Target, acyl carrier protein from Ruminococcus: MFEIMKKVLEEEYGITDIAPDMNIRRDLGLSSFDLMNLICIVEERFGIELDEEQYRHLTTVGEMCDMVGALAEKQGI

Starting antibody Fv: VH: EVQLVQSGAEVKKPGSSVKVSCKASGYIVSDEPLHWVRQAPGQSLEWIGYILDAKRITDYNQKFKNRATLTVDNPTNTAYMELSSLRSEDTAFYYCVNMKLSASYWGQGTLVTVSS VL: DIQLTQSPSTLSASVGDRVTITCRASESDDDEDDNFVTWFQQKPGKAPKLLMYANSNLASGVPSRFSGSGSGTEFTLTISSLQPDDFATYYCQQVVGEIVSFGQGTKVEVK

Structure prediction before any mutation:
Amino acid sequence: MFEIMKKVLEEEYGITDIAPDMNIRRDLGLSSFDLMNLICIVEERFGIELDEEQYRHLTTVGEMCDMVGALAEKQGI
Amino acid sequence: EVQLVQSGAEVKKPGSSVKVSCKASGYIVSDEPLHWVRQAPGQSLEWIGYILDAKRITDYNQKFKNRATLTVDNPTNTAYMELSSLRSEDTAFYYCVNMKLSASYWGQGTLVTVSS
Amino acid sequence: DIQLTQSPSTLSASVGDRVTITCRASESDDDEDDNFVTWFQQKPGKAPKLLMYANSNLASGVPSRFSGSGSGTEFTLTISSLQPDDFATYYCQQVVGEIVSFGQGTKVEVK
Repeated sequence: MFEIMKKVLEEEYGITDIAPDMNIRRDLGLSSFDLMNLICIVEERFGIELDEEQYRHLTTVGEMCDMVGALAEKQGI
Repeated sequence: EVQLVQSGAEVKKPGSSVKVSCKASGYIVSDEPLHWVRQAPGQSLEWIGYILDAKRITDYNQKFKNRATLTVDNPTNTAYMELSSLRSEDTAFYYCVNMKLSASYWGQGTLVTVSS
Repeated sequence: DIQLTQSPSTLSASVGDRVTITCRASESDDDEDDNFVTWFQQKPGKAPKLLMYANSNLASGVPSRFSGSGSGTEFTLTISSLQPDDFATYYCQQVVGEIVSFGQGTKVEVK
């Protein structure tokens, strides 16, 4: 999951040298709207559905990858 | 390629409403946050609000909260901004904008003139 | 409630000059450890064009004479050697929570 997410961040946002412990806002500089857009890209790519409660509390790249990976398994992906 | 194509210029009387369209191509407009921004001639940019239609989210700058309405028509891949109770100070170019961190896609702008 | 104030509002410069534009936020949001600004360039009759994002990253196709820095409540855009194509109005933008704010703009005009 992390390597796929890393490619998405590089391709869509031009962000390189991504580590799992990086803070989405503080280290990557993603606004709330950048995060919303990223979530929509991820939902479409992995066939999952996230709600605001699930993604508004994400802090790090690793947390996002763990949540997406868990939801993809739960929804049969 | 992402493109946003807006409806043509409009002349309105005070107290009326205007509805500006924004047709997207190259992506599904419902699936990404779409912002509306205006600019009075010779003035700065002013954010109106955004819509993320797939999540049924809209939110507005407090200044416009009671007058602006943002919608999406999925079959036509078209977003709309409606502004009611128009005043002369609403004379501006209105833009739809897809704002990403490393890229932004702007409509060509729609001049709305409110003449007393 | 975040207000972005740019200085100067208008700047007269010559080709080759070093130009610095400042964007100051009225306050730092306690929910944001680091604030980031986006810079736009706008020429008359055109929509704004993305110039820089996350304080210091150049948008695609933007020349390396543009640079940016800043943190907290103060951010700068610098043009190391002004070119004829750089006469334009520059806007900073910040997103705090789900609120988008723009600076009032800085017009860079020929001296």

The site is largely helical. Its hydrophobic patch of F33, M36, C40 and I41 is accompanied by polar N37 and acidic E43 and E44. It also takes in E12 to I15 and the stretch from R25 to D34. Binder residues carry VH or VL, and bare residue names belong to the target. Numbering is sequential along each chain and follows no antibody scheme. All structures and outcomes here are computed, not measured. Each candidate is made from the incumbent, the best design so far, and compared with it.

What VH K55P does, basically, is reduce predicted binding. In CDR-H2, the lysine forms a salt bridge with E43 and a hydrogen bond to the L50 backbone. Proline can supply neither and finds no lasting contact, which probably explains the loss. VL E32 gains a contact with R26, but the incumbent stays.

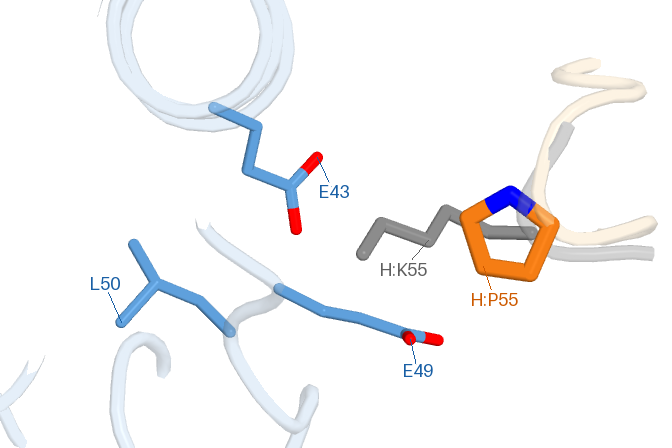
VH K55P near E43, E49 and L50, with the old side chain gray, the new one orange and target residues blue. Dashes in these pictures mark polar contacts in a single prediction; the text goes by what most predictions agree on, which may be fewer bonds.

VH K100H reads as a non-event for predicted binding. This CDR-H3 position trades a salt bridge with E12 for a hydrogen bond to N37, while VL D33 stops packing against R26. One polar contact may be compensating for the other. The lysine is kept.

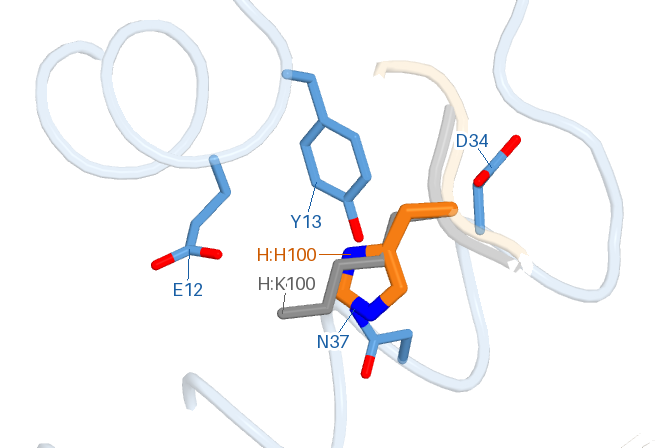
VH K100H with target residues E12, Y13, D34 and N37.

Here VL F36L keeps modelled binding steady. The CDR-L1 phenylalanine lies against R26 and G29, whereas the smaller leucine reaches only G29. VL D33 again loses its packing on R26, so covering that arginine seems to matter little. The mutation is not carried forward.

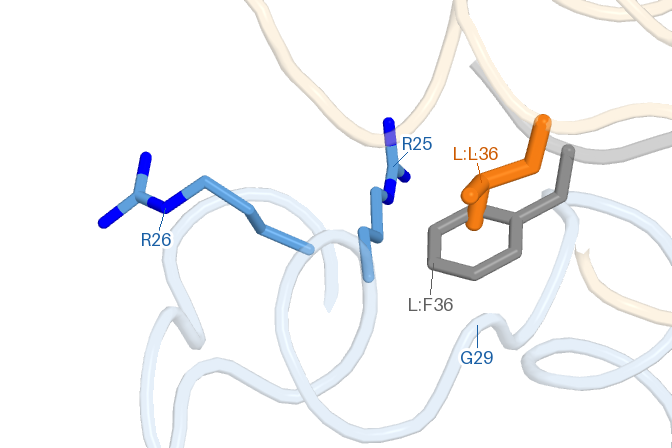
VL F36L beside R25, R26 and G29 of the target.

Against this target, VH S102N is predicted to be favorable. Both side chains rest on Y13 from CDR-H3, but the hydrogen bond moves from the E12 backbone to the Y13 backbone. The longer amide may meet the main chain with better geometry than the hydroxyl does. This candidate becomes the incumbent.

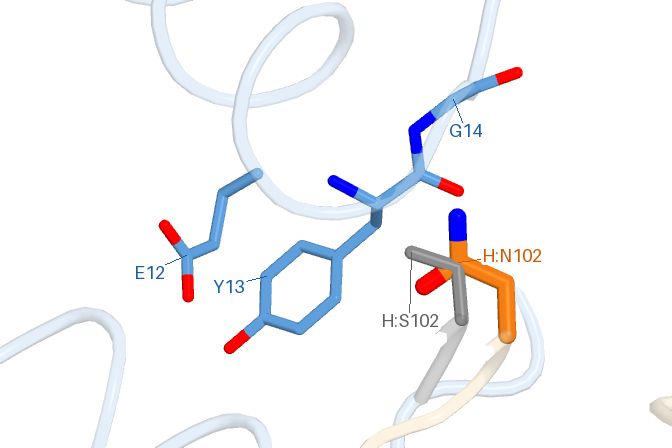
VH S102N with target residues E12, Y13 and G14.

In the VL D30E variant, the binder's computed hold on the target is unchanged. Neither acid makes a persistent contact from this CDR-L1 position, so the extra methylene presumably has nothing to act on. The aspartate stays.

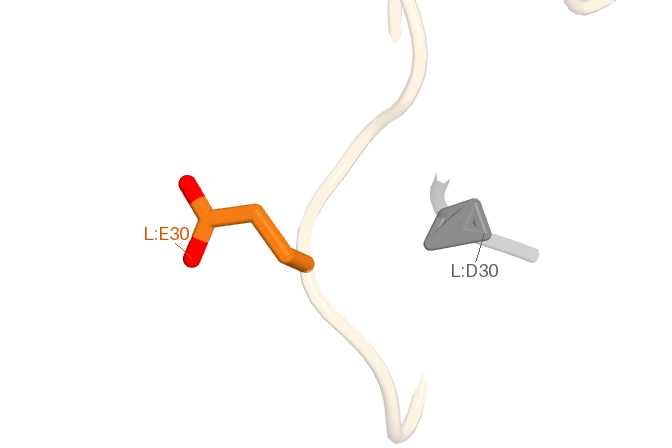
VL D30E, with the old binder overlaid on the new pose and no target residue near enough to draw.

With VH Y50P and VH L101I together, predicted binding weakens sharply. In CDR-H2, proline keeps the tyrosine's contact with F33 but loses M36. In CDR-H3, isoleucine still meets Y13 and L30, but exchanges I15 for G29 and loses the hydrogen bond from its backbone to D34. Either mutation could contribute, and both are dropped.

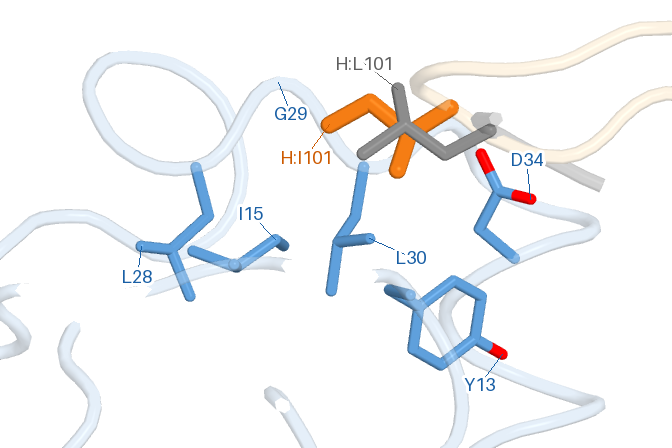
VH L101I among target residues Y13, I15, L28, G29, L30 and D34.

What VH Y50V does on its own is reduce expected binding. Valine touches F33 but falls short of M36, and VL E98 also loses M36. A large ring at this position appears useful for spanning both hydrophobic side chains. The incumbent keeps its tyrosine.

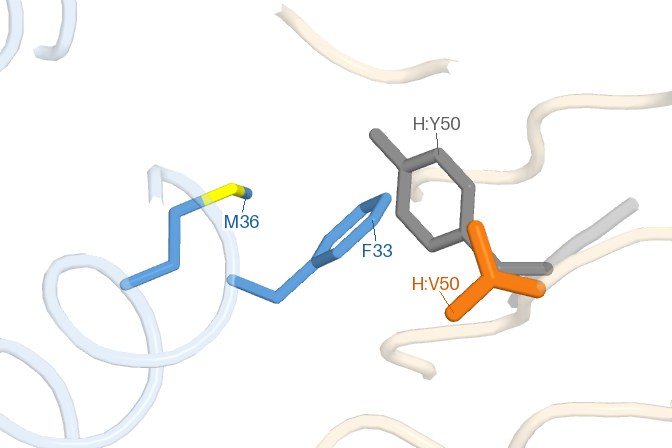
VH Y50V with F33 and M36 of the target.

VH D31R comes out as a gain for predicted binding. The CDR-H1 aspartate sits close to the like charge of E44, and arginine forms a salt bridge there instead. Turning repulsion into attraction is the likely benefit. The mutation joins VH S102N in the incumbent.

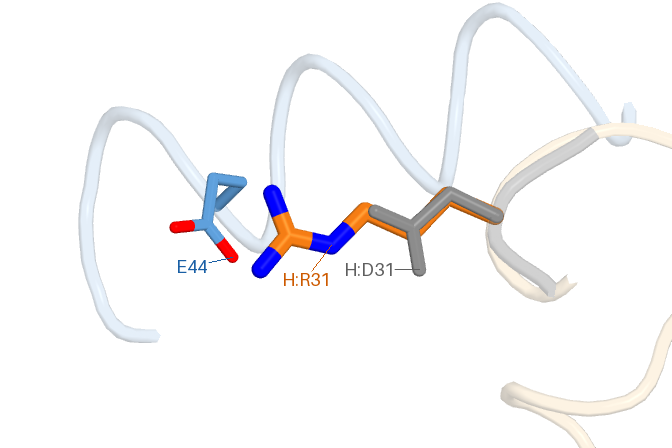
VH D31R beside target residue E44.

Here VH K55T with VL D31W lowers modelled binding by a wide margin. Threonine gives up the lysine's packing on C40 and E43, its E43 salt bridge and its bond to the L50 backbone. In CDR-L1, the aspartate only grazes R26, and tryptophan settles on nothing. Elsewhere, VH P33 picks up M36. The earlier proline result makes the missing lysine a likely cause, though the tryptophan may add to the loss. Neither mutation is kept.

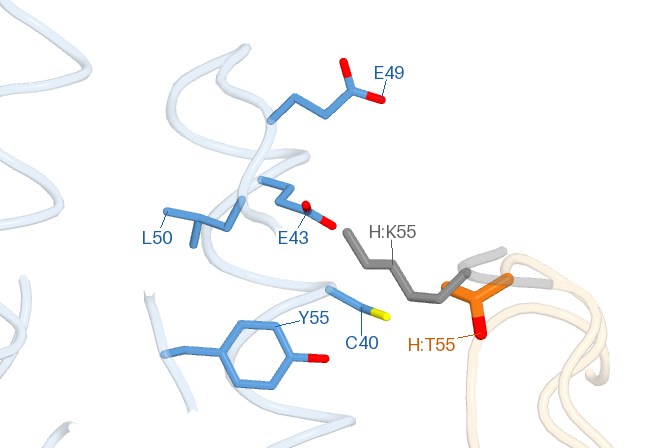
VH K55T with target residues C40, E43, E49, L50 and Y55.

For VH Y50W against this target, the prediction is no appreciable effect. Tryptophan covers both F33 and M36 as tyrosine does, which fits a preference for a broad aromatic surface. VH E32 loses contact with N37, and VL E98 no longer sits near the like charge of E52. The incumbent stands.

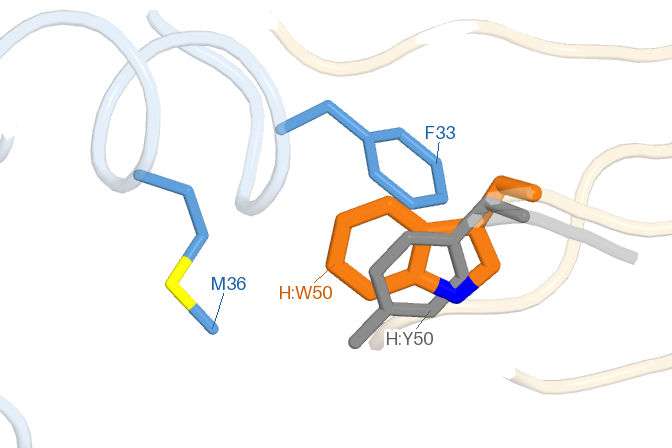
VH Y50W beside target residues F33 and M36.

In the VH R31K variant, the predicted hold on the target is about the same. Lysine preserves the salt bridge with E44, suggesting that charge matters more here than the shape of the group carrying it. Arginine is retained.

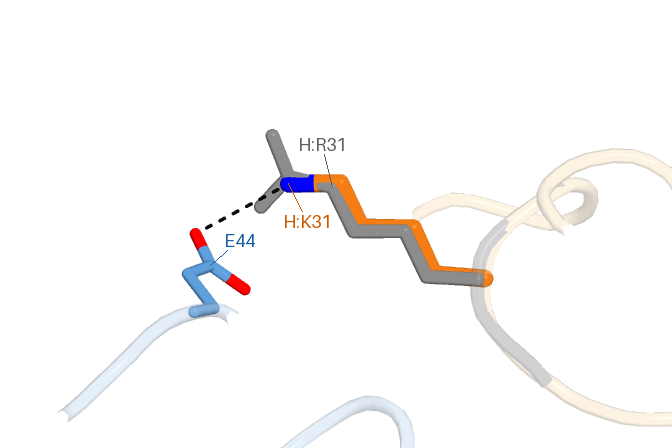
VH R31K with E44 of the target.

With VH E32R and VH P33V, computed binding improves. The CDR-H1 glutamate touches N37 but lies near acidic E12. Arginine keeps N37, adds I41 and forms a salt bridge with E44. Valine retains the proline's contacts with F33 and N37, adds M36 and hydrogen bonds to N37 through its backbone, plausibly using the NH that proline lacks. VH K100 also gains a bond to the E12 backbone and packing on Y13. The credit cannot be divided between the mutations, and both enter the incumbent.

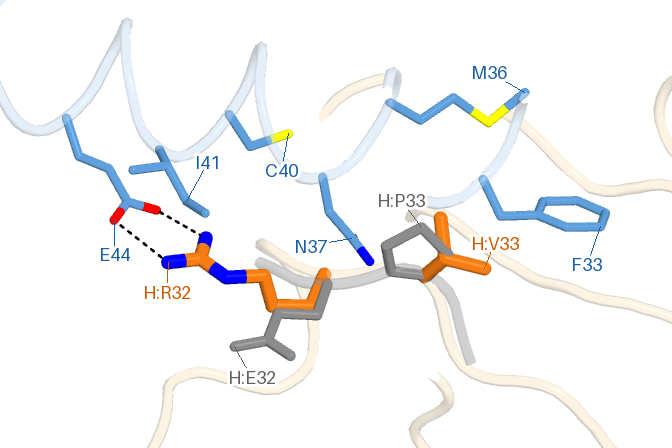
VH E32R and VH P33V with target residues F33, M36, N37, C40, I41 and E44.

What VL D33E and VL D34N do, basically, is leave predicted binding as it was. The first gives up packing against R26 and the second a glancing contact with R25. Neither replacement engages the target steadily, so this part of CDR-L1 appears to contribute little. The pair is set aside.

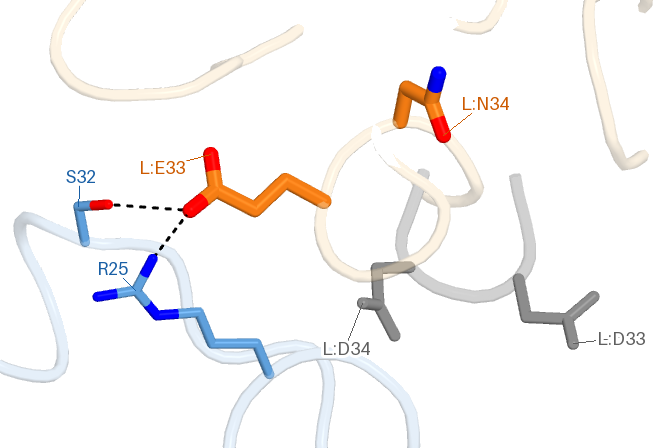
VL D33E and VL D34N with target residues R25 and S32, the old binder overlaid on the new pose.

VH V33I amounts to a non-event for modelled binding. Isoleucine meets F33, M36 and N37 and keeps the backbone hydrogen bond to N37, while VL E98 loses M36. The added bulk seems tolerated but finds no new partner. Valine stays.

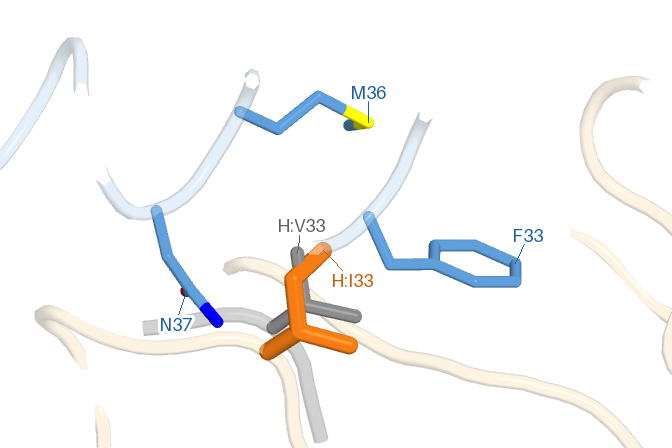
VH V33I among F33, M36 and N37 of the target.

Here VH R32D with VH Y50L greatly lowers predicted binding. Aspartate hydrogen bonds to N37 but gives up the arginine's packing and its E44 salt bridge. Leucine, like proline and valine at that position, reaches F33 without M36. VH K100 also loses its contacts with Y13 and the E12 backbone. Both the charge reversal and the missing ring probably count, in unknown shares. The incumbent is unchanged.

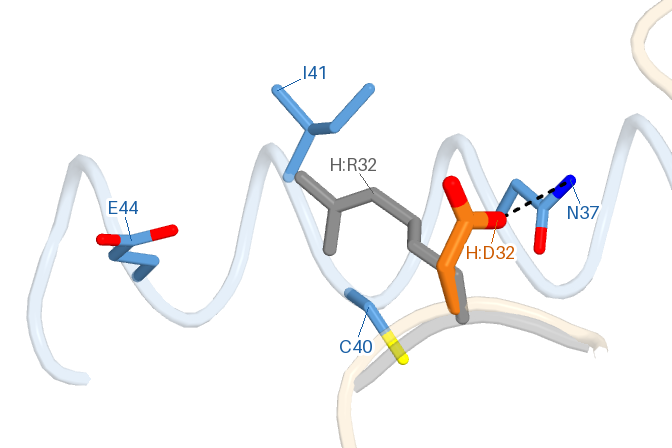
VH R32D with target residues N37, C40, I41 and E44.

Against this target, VL V100P has essentially no computed effect. Proline in CDR-L3 rests on F33 as valine does, so either small nonpolar side chain appears to serve. The mutation is not adopted.

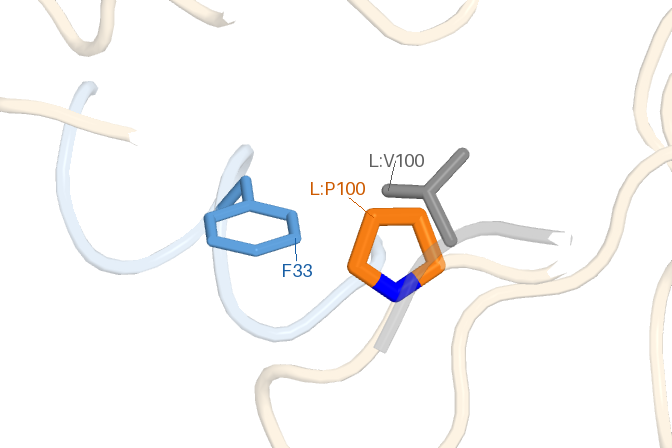
VL V100P beside target residue F33.

The best design overall carries VH D31R, VH E32R, VH P33V and VH S102N. It is predicted to bind far better than the start, and its interface is modelled with confidence.

Final design: VH: EVQLVQSGAEVKKPGSSVKVSCKASGYIVSRRVLHWVRQAPGQSLEWIGYILDAKRITDYNQKFKNRATLTVDNPTNTAYMELSSLRSEDTAFYYCVNMKLNASYWGQGTLVTVSS VL: DIQLTQSPSTLSASVGDRVTITCRASESDDDEDDNFVTWFQQKPGKAPKLLMYANSNLASGVPSRFSGSGSGTEFTLTISSLQPDDFATYYCQQVVGEIVSFGQGTKVEVK

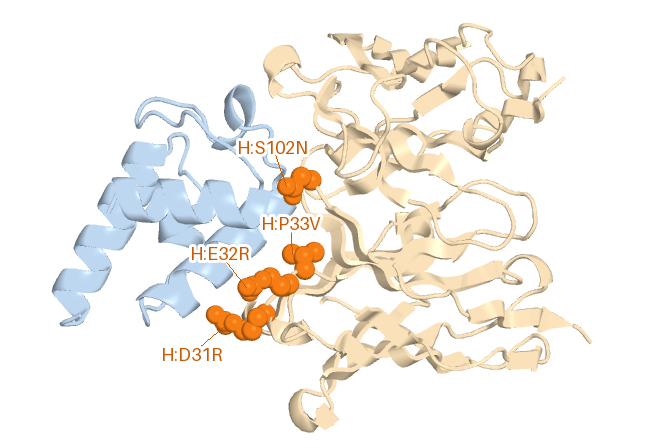
The whole final complex, with the target pale blue, the binder pale orange and side chains that differ from the start as orange spheres.

The predictions favor a binder that meets E43 and E44 with positive charge. That means lysine at VH 55, reaching E43 and the L50 backbone, and arginine or lysine at VH 31. They also favor arginine at VH 32 paired with valine or isoleucine at VH 33, whose backbone bonds to N37. In the final model, VH R32 holds the E44 salt bridge while VH R31 packs against that glutamate.

For F33 and M36, the favored partner is a large aromatic at VH 50, either tyrosine or tryptophan, with VH H35 and CDR-L3 also surrounding F33. At Y13, asparagine is preferred to serine at VH 102. The neighboring VH L101 covers Y13, I15 and L30 and is reasonable to keep, although it is never mutated alone. Histidine at VH 100, proline at VL 100 and conservative mutations in CDR-L1 make little predicted difference. The models argue against acidic side chains facing E44, loss of the VH 55 lysine, and a VH 50 side chain too small to reach M36.